Fitting a helical minibinder to a DUF1905 protein

How can a small helical protein cover exposed aromatic rings while also satisfying the charged and polar groups between them? That is the problem posed by this site on a DUF1905 domain-containing protein from Bacteroidota. All structures and outcomes here are computed predictions, plausible but untested by experiment.

Target sequence: MSKPIIDKTLLVEKFPGKGGWTYVVIEAATPDSSKPFGWRKVRGTIDHYQLDHYKLMPMGNGKLFLPLKAAIRKAIGKKEGDKVHVILFEDDSTFIVPKDIQACLDDFPKAKSFFESMTESNQKYYVDWIQEAKTMETTVKRINEMIDKLMEGKKMYD

Starting binder, 82 residues: GEEERRAAIREELRDASTFVIDLARDEEFEEEDDVQPMIDFLERVGYAKAGDDEALLGLIEEAVAELRAVAREKVAERRRRQ

The predicted pose of the binder on its target:
Amino acid sequence: MSKPIIDKTLLVEKFPGKGGWTYVVIEAATPDSSKPFGWRKVRGTIDHYQLDHYKLMPMGNGKLFLPLKAAIRKAIGKKEGDKVHVILFEDDSTFIVPKDIQACLDDFPKAKSFFESMTESNQKYYVDWIQEAKTMETTVKRINEMIDKLMEGKKMYD
Amino acid sequence: GEEERRAAIREELRDASTFVIDLARDEEFEEEDDVQPMIDFLERVGYAKAGDDEALLGLIEEAVAELRAVAREKVAERRRRQ
Repeated sequence: MSKPIIDKTLLVEKFPGKGGWTYVVIEAATPDSSKPFGWRKVRGTIDHYQLDHYKLMPMGNGKLFLPLKAAIRKAIGKKEGDKVHVILFEDDSTFIVPKDIQACLDDFPKAKSFFESMTESNQKYYVDWIQEAKTMETTVKRINEMIDKLMEGKKMYD
Repeated sequence: GEEERRAAIREELRDASTFVIDLARDEEFEEEDDVQPMIDFLERVGYAKAGDDEALLGLIEEAVAELRAVAREKVAERRRRQ
């Protein structure tokens, strides 16, 4: 089992000004010099929230930060000034499309080809949106909507 | 070679800008200008690497335009709910 990048309780901070990032500073990690921008792909947890294919972003002062998107903050009930337990590992994994979604893509070669041409982030957008469905009926509807958009060469938010 | 290095930079920016745009789509904005810190971040990081690479400059401009569009729509949606 690999060693974590960090396993600590950290203060939730917010970048000054309206609309700024909500984040934690990851002092135990430095920008990845082998990457053009030094961003690091990570997996792990924030309190009980599971993360994968997430990013540590450079602050511009040699440190990295972990942005806490609104969905995470809502799920863990935390905001600026609170503390969170952060456990992170390097995420070397290839993004894996769930089997049911992959089976649907396999049935539509043109849509599959476009899906595979997208970045992992854009692929994850579609997959996460489908997996947020609470019923099988909604899941099937969202898969069909994804296929239709992919057939037109469209990303999730195009 | 040099083209492979430039292509890697452009791919990293595409992936990273997609991540930042996703963060913006997840946020609530009261005003379009609330997105400015995310724009400032992408411009700082991207322009530091751009030099005269027109494709990389274009990717930065596309990402910034997308962030503004996201913020505009989020503000409009919020106002429709009120």

Each candidate is made from the best design so far, called the reference, and compared with it.

Does binding survive changing binder Leu13 to His, Leu23 to Pro and Arg25 to Lys? All sit in helix 1, where Leu13 touches target Phe37, Leu23 meets target Trp21, Pro67 and Lys69, and Arg25 rests on target Tyr157.

Prediction: No, it weakens greatly, and no reliable bound arrangement emerges. Proline may disrupt the helix, though its effect is not isolated.

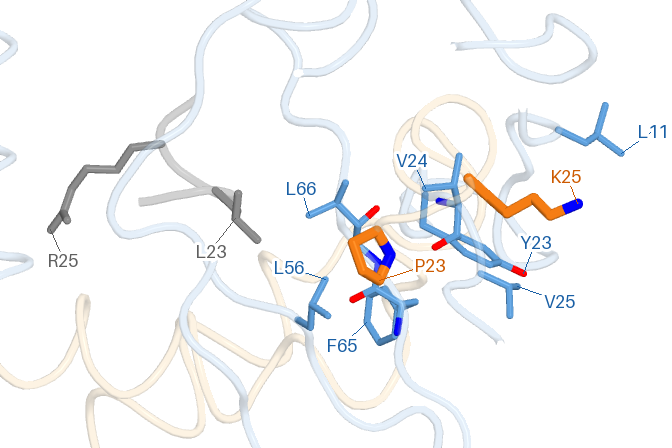
Leu23 to Pro and Arg25 to Lys, overlaid on the earlier pose, with old side chains gray, new ones orange and target residues, including Tyr23, Leu56 and Phe65, blue. These views use one predicted model apiece and draw its polar contacts as dashes; a bond that most other predictions lack is treated as absent in the text.

What does changing binder Leu13 to Glu, Asp26 to Glu and Glu27 to Leu do to affinity? Leu13 touches target Phe37. Asp26, ending helix 1, hydrogen-bonds to the backbone of target Ala70 and Ala71, and loop residue Glu27 forms a salt bridge with target Arg73.

Prediction: It lowers affinity sharply. Leu27 meets target Gly19 and Trp21, but the salt bridge is gone, and the longer Glu26 loses the Ala71 bond. Either loss could contribute.

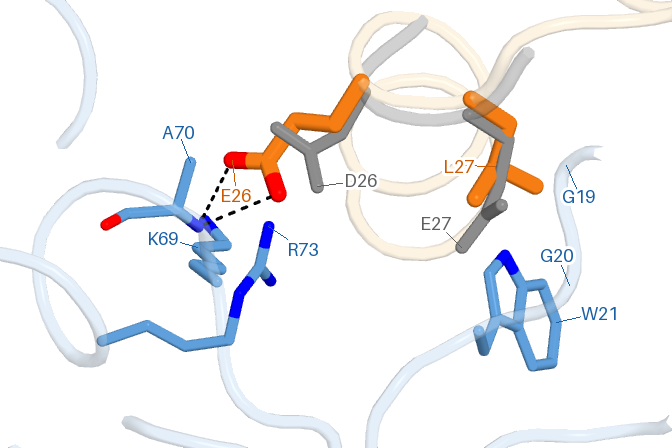
Asp26 to Glu and Glu27 to Leu near target Trp21, Ala70 and Arg73, with the old binder overlaid on the new pose.

How does the binder fare with Leu13 to Glu alone, at its contact with target Phe37?

Prediction: It binds about as the reference does. Glutamate still lies against the ring, so the previous loss probably comes from binder position 26, 27 or both.

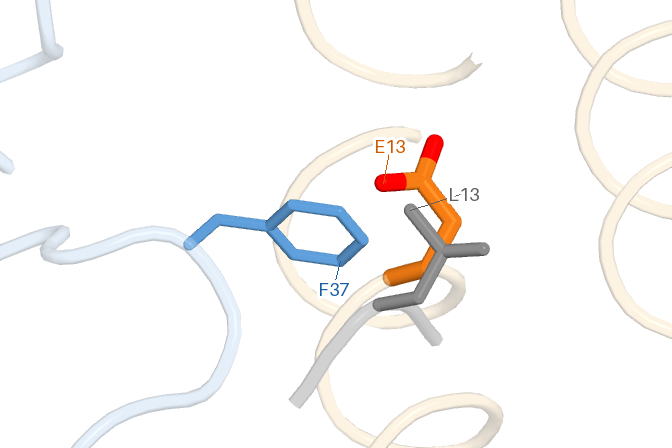
Leu13 to Glu beside target Phe37.

Where does a candidate with Asp26 to Tyr, Phe41 to Ile and Arg44 to Thr land? Binder Asp26 bonds to the target backbone. In helix 2, Phe41 nestles among target Trp21, Trp39, Met57, Pro58 and Phe65, while Arg44 only grazes the surface.

Prediction: Far below the reference. Tyr26 trades the backbone bonds for one to target Tyr157, and Ile41 reaches only target Phe15 and Phe65. Lost hydrogen bonds and a poorly filled hydrophobic patch are both plausible causes.

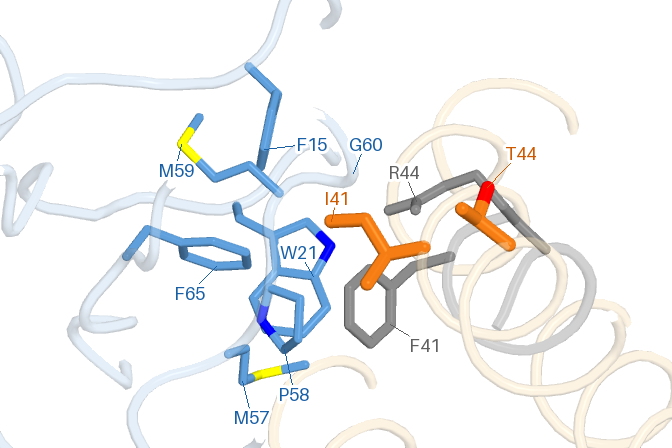
Phe41 to Ile and Arg44 to Thr with target Phe15, Trp21, Met57 and Phe65.

Does binding stay intact on changing binder Phe19 to Ser? This ring in helix 1 lies against target Tyr54, Lys55, Met57 and Pro67.

Prediction: No, it weakens. Ser19 hydrogen-bonds to target Tyr125, which apparently cannot make up for the ring's packing.

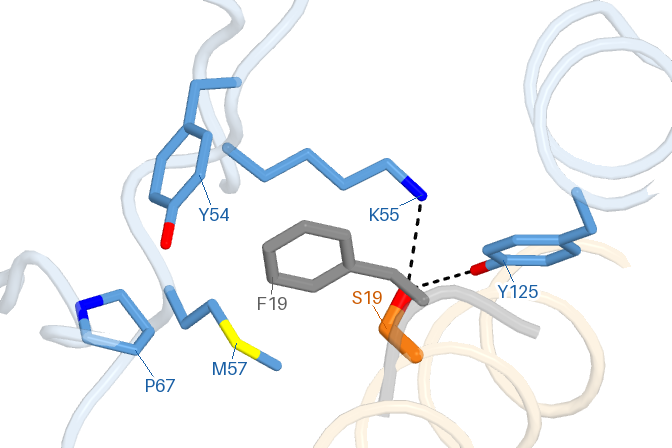
Phe19 to Ser with target Tyr54, Lys55, Met57, Pro67 and Tyr125.

What happens to affinity when the same ring gives way to a small nonpolar group, with binder Phe19 to Val?

Prediction: It falls. Val19 only brushes target Met57, Ser121 and Tyr125, suggesting that this position needs an aromatic ring's reach as well as its hydrophobicity.

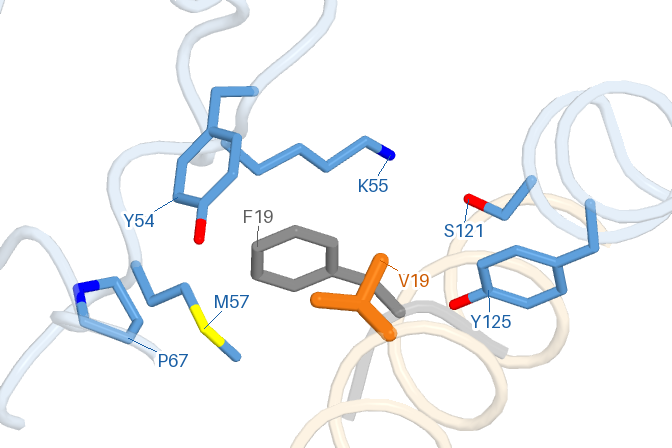
Phe19 to Val with target Met57, Pro67, Ser121 and Tyr125.

How does a candidate with Ala16 to Asn bind? The binder's small alanine, in helix 1, touches target Trp39.

Prediction: It binds more tightly and becomes the reference. Asn16 keeps that contact and adds a hydrogen bond to target Lys55, while binder Val20 also reaches Trp39. The amide probably helps by gaining a polar partner while preserving the local packing.

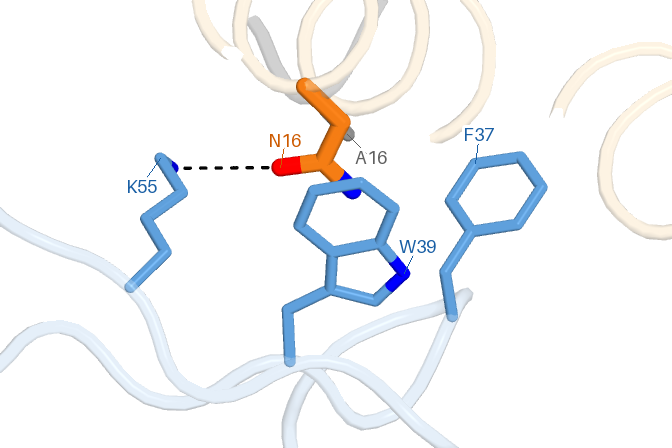
Ala16 to Asn with target Phe37, Trp39 and Lys55.

Where does the binder land with Asn16 to Tyr, Arg25 to Phe and Asp34 to Thr? Asn16 contacts target Trp39 and Lys55, Arg25 meets target Tyr157, and Asp34 in helix 2 touches target Lys18.

Prediction: Far below the reference. Phe25 stays on Tyr157 and Thr34 meets target Trp21, but Tyr16 leaves its former partners for target Met57. It may be too bulky for asparagine's place, although the other changes could share the blame.

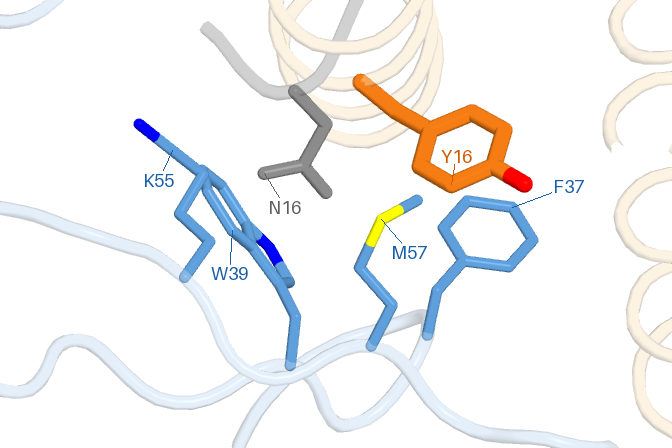
Asn16 to Tyr with target Trp39, Lys55 and Met57.

Does binding survive changing binder Glu11 to Gly, Glu12 to Ile and Pro37 to Val? In helix 1, Glu11 skims target Thr119 and Glu12 lies on target Pro36 and Phe37. Binder Pro37, in helix 2, touches target Gly19.

Prediction: No, it weakens severely. With no dependable placement of the binder, contacts cannot explain why, though glycine does tend to destabilize helices.

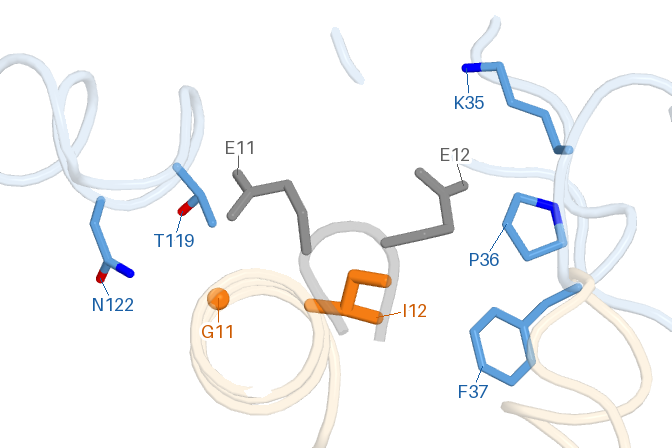
Glu12 to Ile and Glu11 to Gly, overlaid on the earlier pose, near target Pro36, Phe37 and Thr119.

What do Phe19 to Tyr, Asp22 to Asn and Val45 to Gln do to the binder's affinity? Phe19 sits by target Lys55 and Met57, Asp22 one turn along hydrogen-bonds to target Tyr125, and Val45 in helix 2 scarcely reaches target Phe37.

Prediction: They raise it, and all three carry forward. Tyr19 retains aromatic packing and bonds to the backbone of target Lys55. Asn22 bonds to target Asn122 and the Ser121 backbone, while Gln45 rests on target Phe37 and bonds to Trp39. Any of these could contribute.

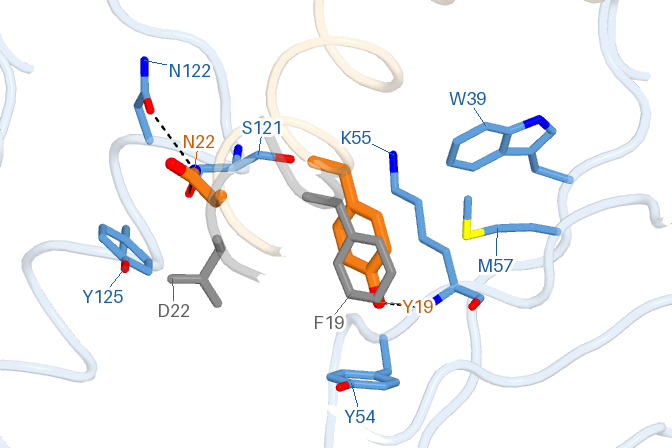
Phe19 to Tyr and Asp22 to Asn with target Lys55, Ser121, Asn122 and Tyr125.

How does the binder compare after Ile9 to Val, Asp15 to Thr and Leu23 to Val, all in helix 1? Ile9 touches target Pro36 and Phe37, and Leu23 touches target Trp21 and Pro67. Asp15 pairs with the charge of target Lys55 and hydrogen-bonds to Glu120 and Ser121.

Prediction: It binds much more weakly than the reference. The binder shifts, Val9 loses Phe37, Val23 trades Pro67 for target Lys69, and Thr15 makes little contact. Losing the aspartate's polar network is a likely factor.

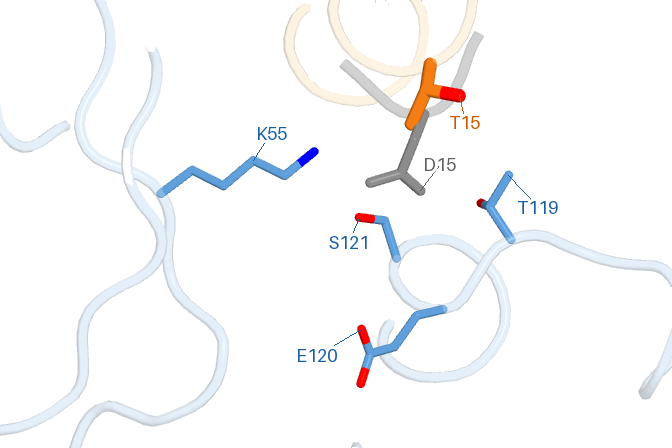
Asp15 to Thr with target Lys55, Thr119, Glu120 and Ser121.

Where does the candidate returning binder Tyr19 to Phe land? The tyrosine touches target Trp39, Lys55 and Met57 and bonds to the Lys55 backbone.

Prediction: On par with the reference, which keeps Tyr19. Phe19 loses the bond but packs broadly, also reaching target Tyr54 and Pro67. The hydroxyl seems dispensable, so the earlier gain probably owes more to binder Asn22, Gln45 or both.

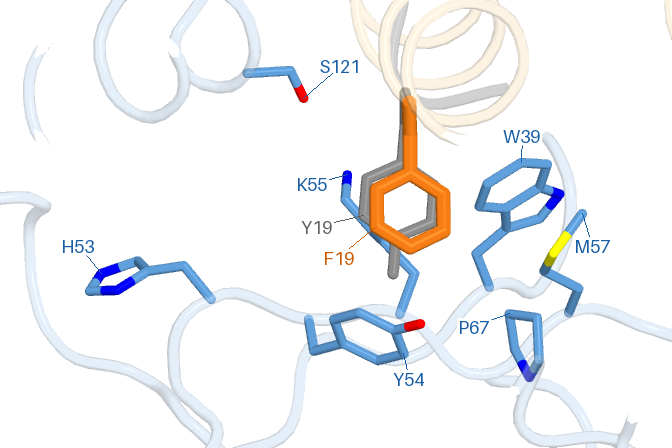
Tyr19 to Phe with target Trp39, Tyr54, Lys55, Met57 and Pro67.

Does binding hold up with Leu13 to Phe, Thr18 to Asp and Arg25 to Tyr in the binder's helix 1? Leu13 touches target Phe37, Thr18 meets target Thr119, Ser121 and Asn122, and Arg25 lies on target Tyr125 and Tyr157.

Prediction: Yes, and it improves, making this the reference. Phe13 stays on Phe37, Asp18 hydrogen-bonds to target Thr119, Asn122 and Tyr157, and Tyr25 extends its packing to target Met156. The new bonds and broader packing may both help, but neither is tested alone.

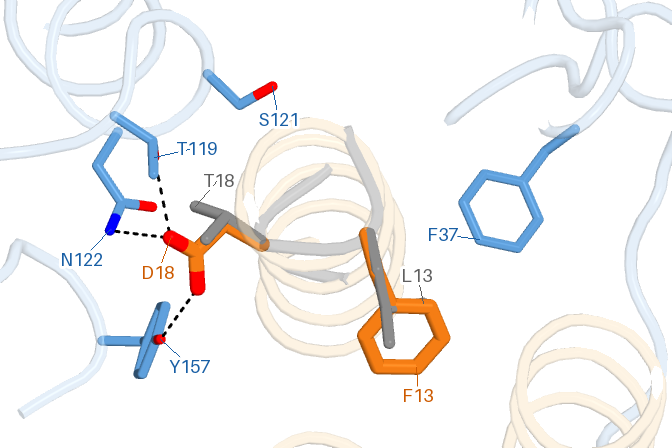
Thr18 to Asp and Leu13 to Phe with target Phe37, Thr119, Asn122 and Tyr157.

What does changing binder Ile9 to Phe, Asn16 to Thr and Asp18 to Leu do to affinity? Ile9 touches target Pro36 and Phe37, Asn16 engages target Trp39 and Lys55, and Asp18 makes the bonds just described.

Prediction: It lowers affinity greatly. Phe9 keeps only Pro36, Thr16 hardly reaches Trp39, and Leu18 finds no lasting partner. Binder Asp15 also loses its salt bridge, suggesting that the polar interface unravels.

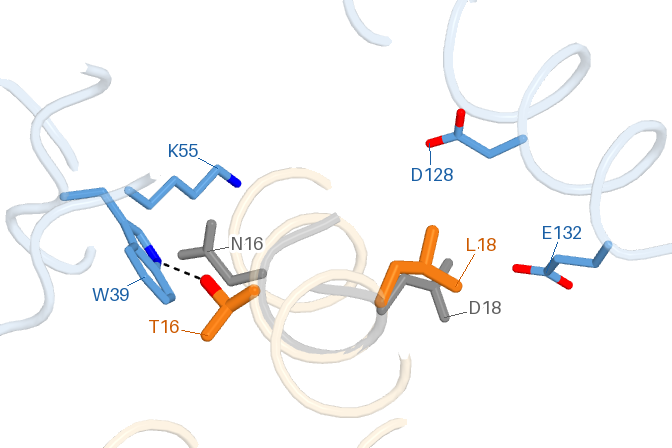
Asp18 to Leu and Asn16 to Thr with target Trp39, Lys55, Asp128 and Glu132, the old binder overlaid on the new pose.

How does a candidate with Asp15 to Ala, Asp18 to Asn and Lys49 to Met bind? The binder's aspartates bond to target Lys55, Tyr157 and the stretch from Thr119 to Asn122. Lys49, in helix 2, touches target Phe37 and bonds to the Pro36 backbone.

Prediction: It binds more weakly than the reference. Ala15 makes only slight contact, Asn18 bonds only to Asn122, and Met49 packs without bonding. The thinner polar network probably accounts for the decline.

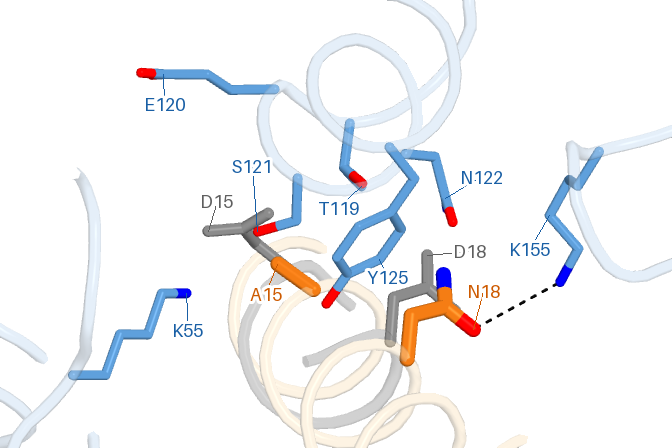
Asp15 to Ala and Asp18 to Asn with target Lys55, Thr119, Ser121 and Asn122.

Where does the binder land with Gly46 to Val? This glycine in helix 2 just brushes target Phe37.

Prediction: On par, so the reference stands. Val46 makes no persistent target contact, suggesting that it lies outside the working interface.

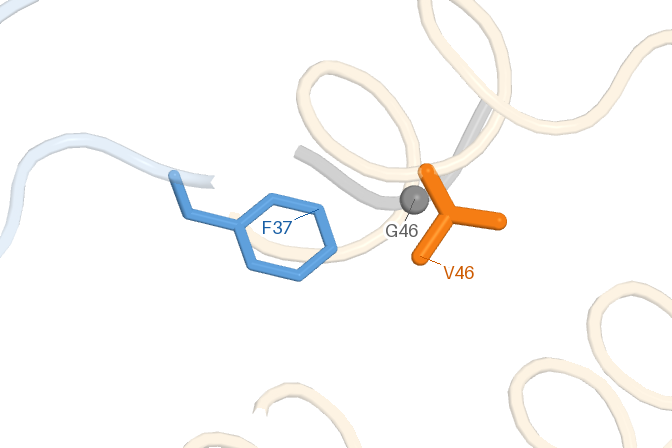
Gly46 to Val near target Phe37.

The best design overall carries Leu13 to Phe, Ala16 to Asn, Thr18 to Asp, Phe19 to Tyr, Asp22 to Asn, Arg25 to Tyr and Val45 to Gln. It is predicted to bind far better than the start, with a confidently modelled interface.

Final sequence: GEEERRAAIREEFRDNSDYVINLAYDEEFEEEDDVQPMIDFLERQGYAKAGDDEALLGLIEEAVAELRAVAREKVAERRRRQ

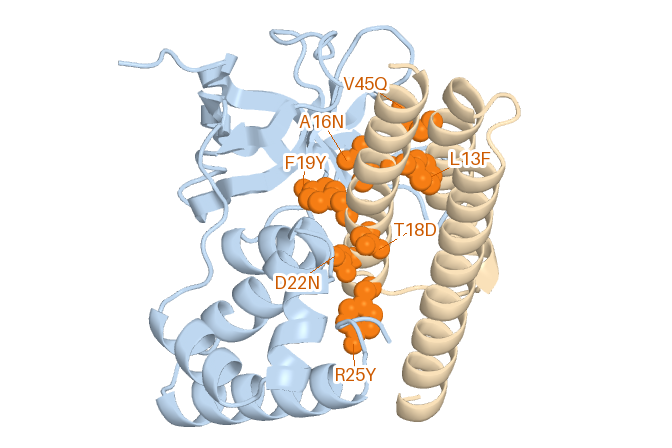
The whole final complex, with the target pale blue, the binder pale orange and side chains that differ from the start as orange spheres.

What does this target want from a binder? The predictions favor aromatic packing bordered by well-placed polar groups. Binder position 19 calls for a ring, either Phe or Tyr, and Asn at 16 links target Trp39 and Lys55. These preferences rest on single changes.

Grouped changes and modelled contacts suggest the rest. They favor binder Phe41 and Leu23 on the hydrophobic patch around target Trp21, and binder Asp15, Asp18 and Asn22 along target Thr119 to Asn122, with Asp15 also pairing with Lys55. At one edge, binder Asp26 holds the target backbone and Glu27 pairs with target Arg73. Binder Tyr25 suits target Tyr157, while binder Ile9 and Gln45 meet target Phe37.

Binder positions 13 and 46 appear more forgiving. The predictions argue against small side chains at 19 and, less directly, against shrinking Phe41, replacing the interface aspartates at 15, 18 and 26, or putting proline or glycine within helix 1.